Substitutions in an antibody Fv directed at an ABM domain-containing protein

A lysine stood out in the largely helical site on the target, an ABM domain-containing protein from Gammaproteobacteria. In the starting model both chains of the antibody Fv converged on it, offering a salt bridge, a hydrogen bond and aromatic packing. All binding outcomes reported here were computed from structures that were themselves predicted, not measured.

Target sequence: MGTCSEFAVFKVSKENIARVITLSESLFLEINALDKVIVFHEILQKTDNPEEICWHLIWSSEESVKLTAQKWTTFPSSKALESLVDEKRYYGHFIPLI

Starting Fv: VH: EVQLVESGGGLVQPGGSLRLSCAASGFTLDNYIINWVRQAPGKGLEWVSWIYPPGVVTYYADSVKGRFTISRDNAKNSLSLQMNSLRDEDTAVYYCAREYSNASEDGTDVWGQGTTVTVSS VL: DIQMTQSPSSVSASVGDRVTITCRASQGISYDLAWYQQKPGKAPKFLIYANTNLASGVPSRFSGSGSGTDFTLTISSLQPEDFATYYCLQFRSSPYTFGGGTKVEIK

Folding the sequences together gives this model.
């Protein structure tokens, strides 16, 4: 099975950006403590809107994304993170063509 | 032994204030969401708030927003619930509870025994 | 806010009976439901997380089923220590919400 890329774009108030970054890193560590399924991550800021933050993740497989989603609410950082996000602007998963 | 202990309950008049404490032993608060849950006499359970102590991220039920504030005592491995502008409907046993987590070795949540708040003239 | 409608409010049963308790959520909550047991004068005790996962030390006679909006707690053969009040809790979204409770009484 091949890897799976995730792009998720959030709107986050300027005052919460530092906390959202910290909580995102904590969440990725919590997820990988069970099984090492996130093999790459970047946290990005949109160049023309500093309140738009993007996760670029590479997962080991599509199945790993699904299994993690079923446990999402049991990662302590997930609820705290979600409480600070104003809007989810995009959420998508992609498999490599090359 | 993993334990939570609530304290600070008592009798107070409407409009008054109380400060509850939730002390943890046998684990650190830093890895868990901690809930406050209350139960009025003869009634069911009502969720009040949660705190995630890292970053001090909180969420409150609408019935208590603006009146109740959770804070962490960094020196004591404990939390406080400051309750202001108390009303008779705030009369309840107050529990603090460590939420289940995938990181929990014991595979369960942890509840204190509760502390009683009575708001009465 | 997500409302949880729990039924029945009470049930009379004998030791050995099968007991079924239901909760219905006002919106889809996927599998994000927990079941709690509470005895008089005691704190609630966690039974089932994420609809189907038994908490550590909980007997296998307890089981959960359902998804989305309709959920069931089943006690396959009621024991004397199971007479208590049972609550469901949705933890899909904040604020968390409990069902109204079901009191299981001796017949």
């Amino acid at each position: 099975m091949g890897t799976c890329s995730e792009f998720a774009v959030f709107k986050v108030s300027k005052e919460n950006i530092a906390r959202v970054i910290t909580l995102s890193e904590s969440l990725f560590l919590e997820i990988n403590a069970l099984d090492k399924v996130i093999v790459f991550h970047e946290i990005l800021q949109k160049t023309d809107n500093p309140e738009e933050i993007c996760w670029h993740l590479i997962w080991s497989s599509e199945e790993s994304v699904k299994l993690t989603a079923q446990k999402w609410t049991t990662f302590p950082s997930s609820k705290a993170l979600e409480s600070l996000v104003d809007e989810k602007r995009y959420y998508g998963h992609f498999i490599p063509l090359i | 032994e993993v334990q939570l202990v609530e304290s600070g309950g008592g009798l107070v008049q409407p409009g008054g204030s109380l400060r509850l404490s939730c002390a943890a032993s046998g684990f650190t608060l830093d890895n868990y969401i901690i809930n406050w849950v209350r139960q009025a006499p003869g009634k069911g359970l009502e969720w009040v708030s949660w705190i995630y102590p890292p970053g001090v991220v909180t969420y409150y039920a609408d019935s208590v927003k603006g009146r109740f504030t959770i804070s962490r005592d960094n020196a004591k491995n404990s939390l406080s619930l400051q309750m202001n502008s108390l009303r008779d409907e705030d009369t309840a046993v107050y529990y603090c509870a460590r939420e289940y987590s995938n990181a929990s070795e014991d595979g369960t949540d942890v509840w204190g025994q509760g502390t009683t708040v009575t708001v009465s003239s | 806010d997500i409302q949880m409608t729990q039924s029945p409010s009470s049930v009379s049963a004998s030791v050995g009976d099968r007991v079924t308790i239901t909760c219905r959520a006002s919106q889809g909550i996927s599998y994000d439901l927990a079941w709690y047991q509470q005895k008089p004068g005691k704190a609630p005790k966690f039974l089932i997380y994420a609809n189907t996962n038994l908490a550590s030390g909980v007997p296998s006679r307890f089981s959960g089923s359902g998804s989305g909006t309709d959920f069931t707690l089943t006690i396959s053969s009621l024991q004397p220590e199971d007479f208590a009040t049972y609550y469901c809790l949705q933890f899909r979204s904040s604020p968390y919400t409990f069902g109204g409770g079901t009191k299981v009484e001796i017949k």

Binder residues are marked HC (heavy chain) or LC (light chain) and numbered sequentially along each chain; unmarked residues belong to the target. Each variant was compared with the parent sequence, the best design up to that point, and its substitutions were carried forward only where stated.

(1) HC Y52→W had a negative predicted effect. In CDR-H2, the tyrosine had rested against L23, P76, S77 and A80 and hydrogen-bonded to S77. The variant could not be placed reliably, perhaps because the indole was bulkier and lacked the hydroxyl.

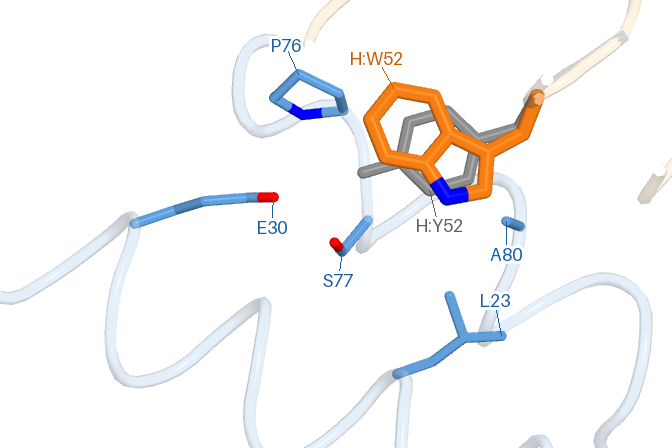
HC Y52→W overlaid on the parent pose near L23, P76 and S77, with the old side chain gray, the new one orange and target residues blue. Dashes in these pictures mark polar contacts in a single prediction; some don't hold up in repeat predictions, and the text doesn't count them.

(2) With HC Y52→F and HC Y100→S, predicted affinity fell. Phenylalanine kept the ring but could not hydrogen-bond to S77, while serine removed the CDR-H3 ring that had lain against T74. No dependable pose emerged, and either change could have been responsible.

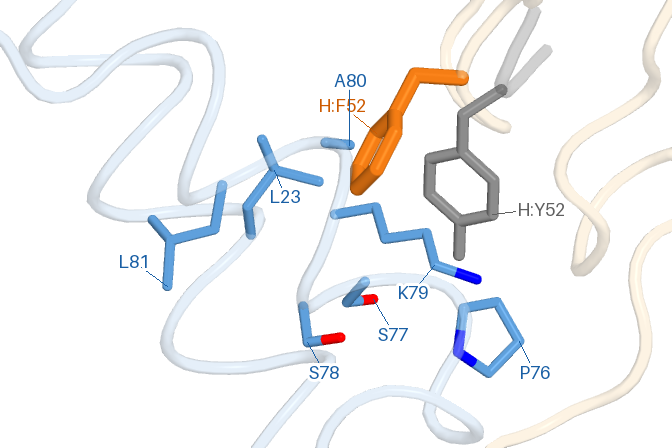
HC Y52→F on the parent pose, beside L23, P76, S77 and A80.

(3) HC I33→Q with HC W50→L gave a predicted loss. The CDR-H1 isoleucine had touched P76 and K79, and the CDR-H2 tryptophan had covered K79, A80 and S83. Reduced nonpolar coverage of this stretch was a plausible cause, although the new contacts were uncertain.

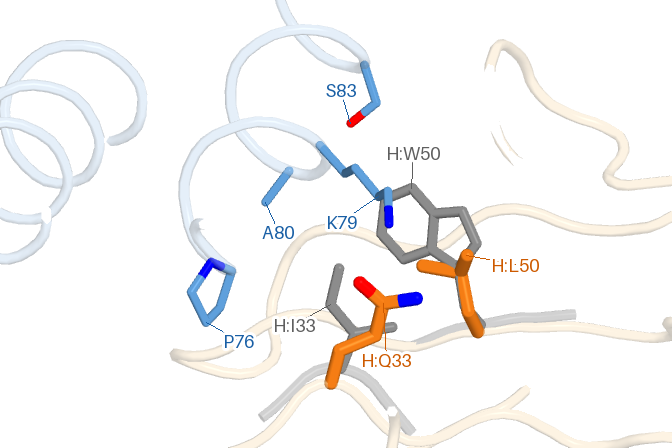
HC I33→Q and HC W50→L on the parent pose, facing P76, K79, A80 and S83.

(4) LC D32→N was expected to reduce affinity. The CDR-L1 aspartate had packed against T73 and hydrogen-bonded to it. The variant's position was unresolved, but since asparagine is nearly the same size, the result suggested that the carboxylate's charge or strength as an acceptor mattered.

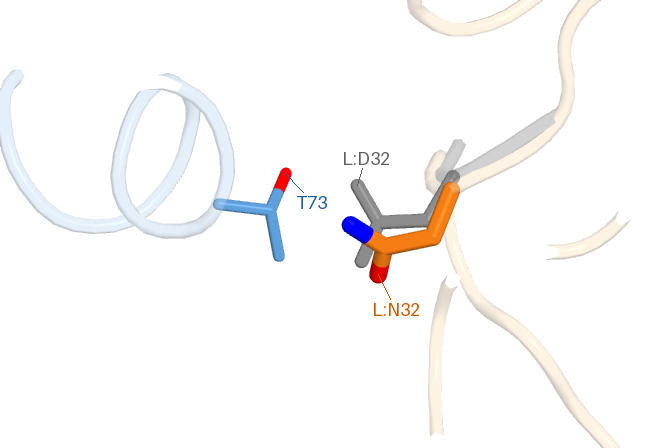
LC D32→N on the parent pose, next to T73.

(5) For HC E99→D with HC Y100→H, predicted affinity was lower. These CDR-H3 neighbors had supplied a salt bridge to K79 and packing against T74, respectively. A shorter acid may have reached the lysine poorly, or a smaller ring covered less of the threonine; no reliable model distinguished these possibilities.

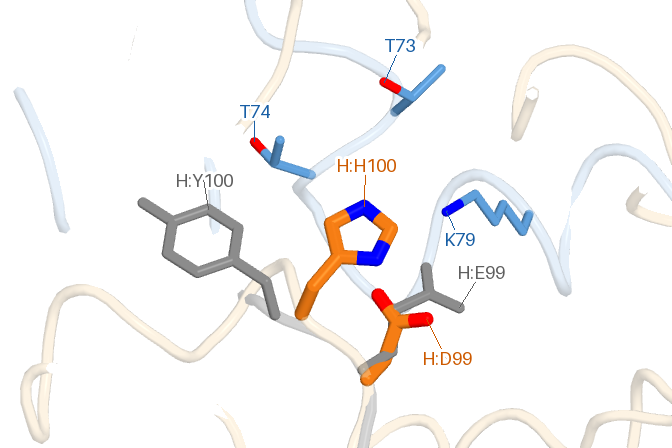
HC E99→D and HC Y100→H on the parent pose, with T73, T74 and K79.

(6) The predicted effect of HC Y100→Q with LC D32→Y was negative. The original residues had held the adjacent T74 and T73. The pair exchanged a ring for a flexible amide and a small acid for a bulky ring, possibly disturbing both contacts, and yielded no convincing complex.

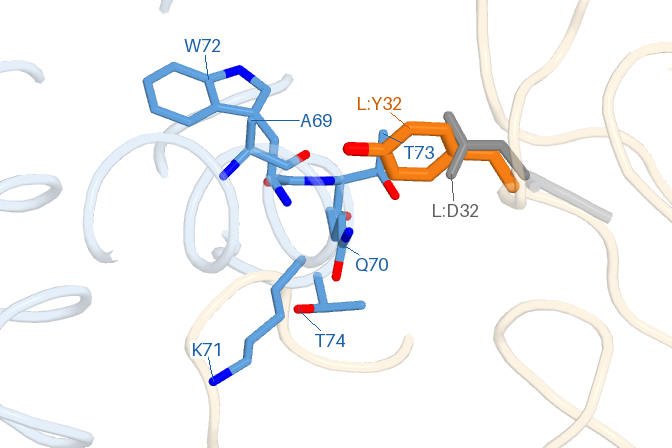
LC D32→Y on the parent pose, near Q70, T73 and T74.

(7) HC Y52→R produced a predicted loss. A flexible cation replaced the ring lying among L23, P76 and A80, and the binding mode became uncertain. Together with trials 1 and 2, this suggested that the mostly nonpolar patch suited a ring bearing a hydroxyl for S77.

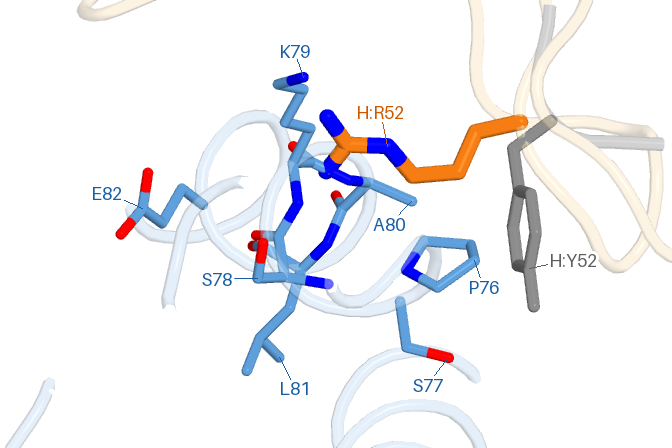
HC Y52→R on the parent pose, alongside P76, S77 and A80.

(8) After HC N102→L, predicted affinity fell. The CDR-H3 asparagine had contacted L34 and T74, bonding to the latter through both backbone and side chain. Leucine, for which no trustworthy pose was obtained, may have been awkward to accommodate where the two backbones approached each other.

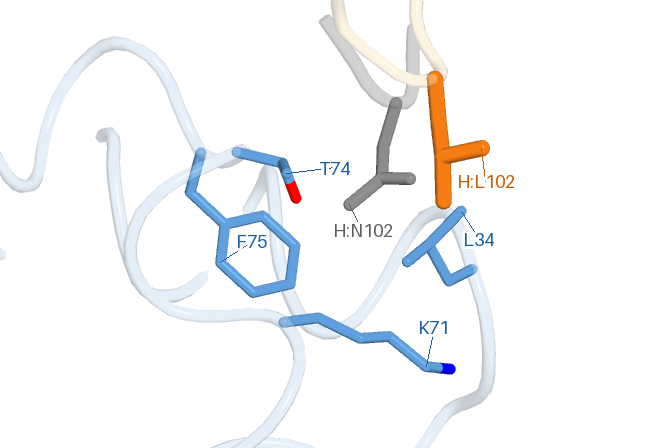
HC N102→L on the parent pose, among L34, K71, T74 and F75.

(9) HC V57→L was expected to reduce affinity. This CDR-H2 valine had sat against A80 and L84. Leucine preserved the hydrophobic character, so its extra length or different branching was the likelier difficulty, though its contacts could not be established.

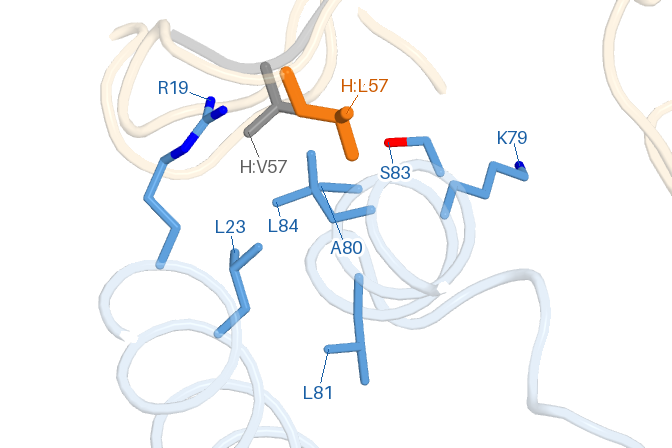
HC V57→L on the parent pose, near R19, A80 and L84.

(10) With HC N102→A, predicted affinity rose, and the variant became the parent sequence. Alanine gave up the L34 contact and the side-chain bond to T74, but kept the backbone bond and packed against K71, T74 and F75. Elsewhere, HC A103 met E30 and LC F91 met T74, while HC I33 left K79. Set against trial 8, this implied that small size, more than hydrophobicity, helped the loop settle.

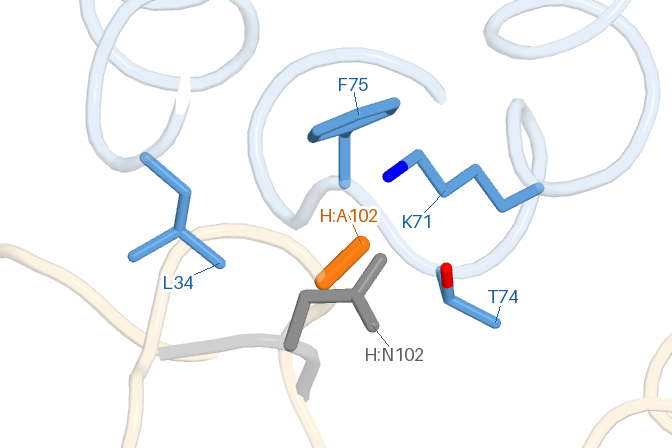
HC N102→A with L34, K71, T74 and F75.

(11) HC G55→V left predicted affinity essentially unchanged and was not retained. In CDR-H2, valine preserved the backbone hydrogen bond to R19 and added packing against R19, T22 and L23, while the HC V56 backbone also bonded to R19. Why these additions brought no benefit was unclear.

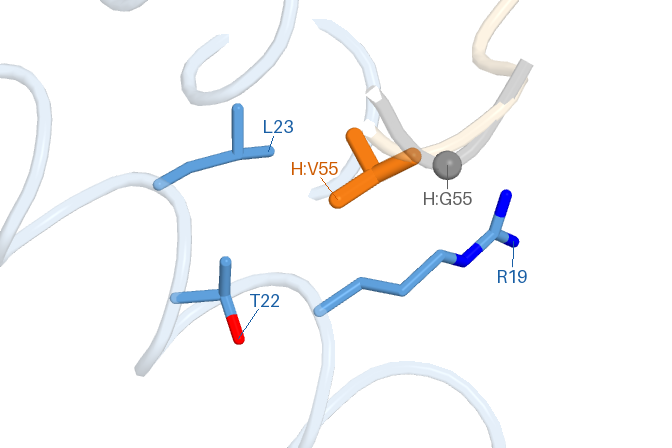
HC G55→V beside R19, T22 and L23.

(12) HC W50→S with LC F91→R caused a large predicted loss. The tryptophan had covered K79 and A80, and the CDR-L3 phenylalanine had lain against T73 and T74. Removing both rings, or bringing a positive charge near K79, could explain why no credible pose remained.

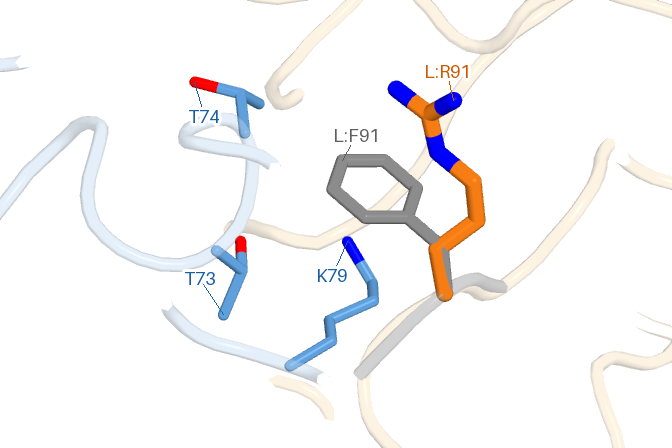
LC F91→R on the parent pose, with T73, T74 and K79.

(13) For HC V56→D, predicted affinity was far lower. This CDR-H2 valine had made no consistent contact with the target, and the variant could not be positioned with confidence. The contacts therefore offered no explanation, although an effect on loop conformation was conceivable.

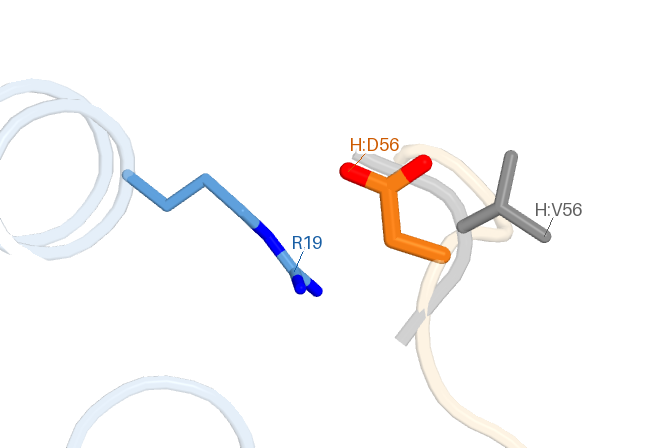
HC V56→D near R19.

(14) Combining HC G55→V and HC V56→D had a positive predicted effect, and both entered the parent sequence. HC V55 again packed against R19, T22 and L23 and kept its backbone bond, whereas HC D56 only grazed R19. The LC F91 backbone also gained a hydrogen bond to K79. Because the valine alone had been neutral and the aspartate alone strongly unfavorable, the two appeared interdependent, perhaps through the shape of the loop.

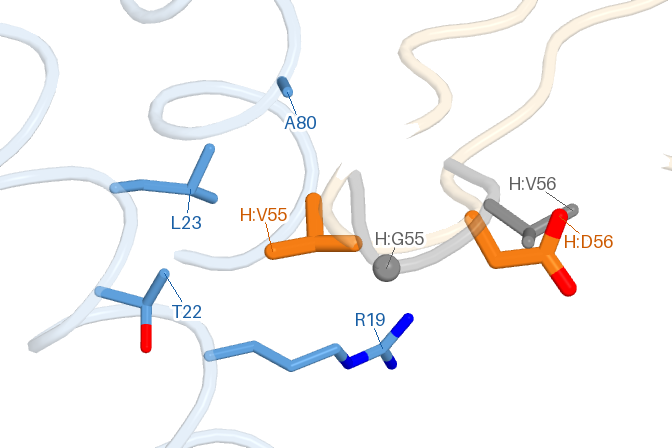
HC G55→V and HC V56→D with R19, T22, L23 and A80.

(15) With LC D32→G and LC R92→L, predicted affinity fell sharply. Glycine removed the side chain that had bonded to T73, while the CDR-L3 arginine had only brushed K79. The new contacts were indeterminate. Trial 4 made the aspartate a reasonable suspect, but a contribution from the arginine could not be excluded.

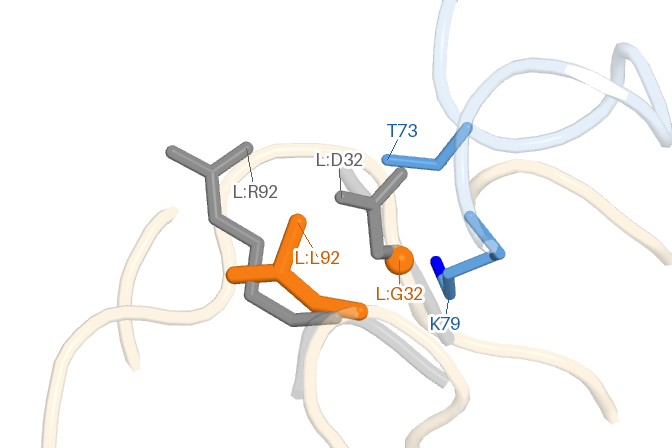
LC D32→G and LC R92→L on the parent pose, near T73 and K79.

(16) LC F91→S with LC Y96→W was expected to reduce affinity greatly. The phenylalanine had contacted T73 and T74 and bonded through its backbone to K79, against which the tyrosine also lay. Shrinking one CDR-L3 residue while enlarging the other may have spoiled the fit around the lysine, though no secure pose supported this reading.

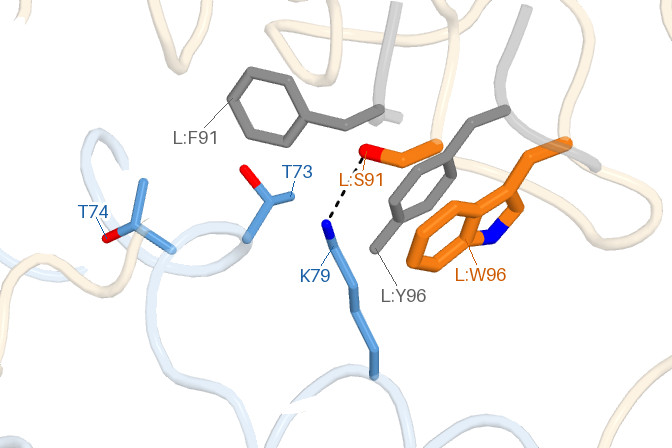
LC F91→S and LC Y96→W with T73, T74 and K79.

(17) HC A103→T with LC F91→D gave a predicted gain, and both were kept. The CDR-H3 threonine maintained the contact with E30. The aspartate relinquished the T73 and T74 contacts and the backbone bond, instead packing against K79 and forming a salt bridge with it. HC W50 reached S83, HC V57 reached R19 and the framework residue LC Y49 met T74, while HC E105 left L34. Charge pairing was an attractive explanation, consistent with the losses involving arginine and serine at this position, but none of these substitutions was tested alone.

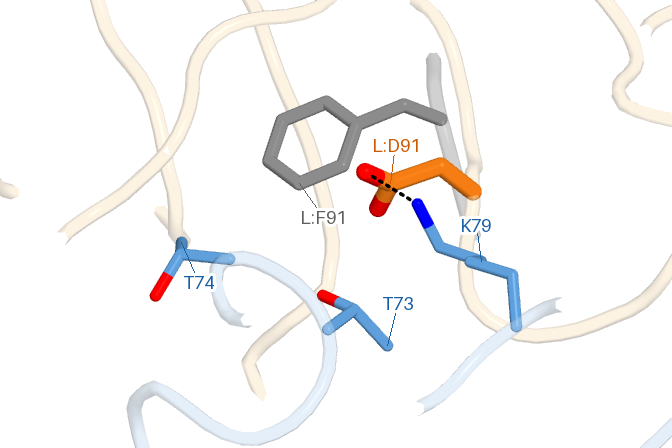
LC F91→D beside T73, T74 and K79.

The variant from trial 17 was the best overall, carrying HC G55→V, HC V56→D, HC N102→A, HC A103→T and LC F91→D. Its predicted affinity was far higher than that of the starting Fv, and its interface was modelled with moderate confidence.

Final Fv: VH: EVQLVESGGGLVQPGGSLRLSCAASGFTLDNYIINWVRQAPGKGLEWVSWIYPPVDVTYYADSVKGRFTISRDNAKNSLSLQMNSLRDEDTAVYYCAREYSATSEDGTDVWGQGTTVTVSS VL: DIQMTQSPSSVSASVGDRVTITCRASQGISYDLAWYQQKPGKAPKFLIYANTNLASGVPSRFSGSGSGTDFTLTISSLQPEDFATYYCLQDRSSPYTFGGGTKVEIK

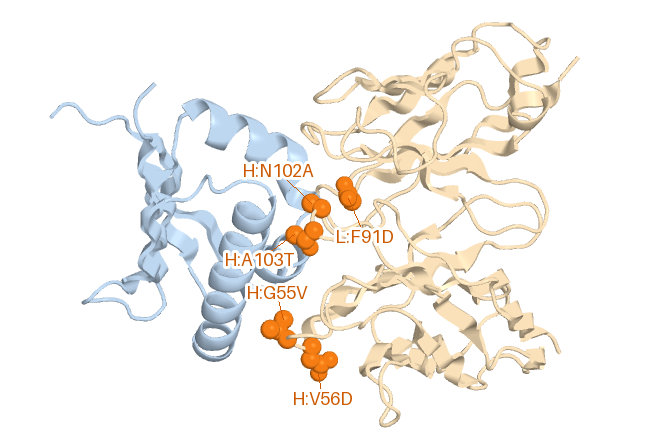
The whole final complex, with the target pale blue, the binder pale orange and side chains that differ from the start as orange spheres.

Overall, the predictions favored a binder that surrounded K79 with acids, HC E99 and LC D91, and with aromatic rings, HC W50 and LC Y96, although these positions were varied only in pairs. Single substitutions gave more direct support for tyrosine at HC 52 against L23, P76, S77 and A80, compact valine at HC 57 against A80 and L84, and aspartate at LC 32 for T73. Beside T74, where HC Y100 also packed, they favored a small alanine at HC 102 with its backbone hydrogen bond intact. Near R19, HC V55 and HC D56 were favored only together. The predictions argued against introducing that aspartate alone, placing leucine at HC 57 or HC 102, or replacing HC Y52 or LC D32, and more tentatively against shrinking HC W50 or adding positive charge beside K79.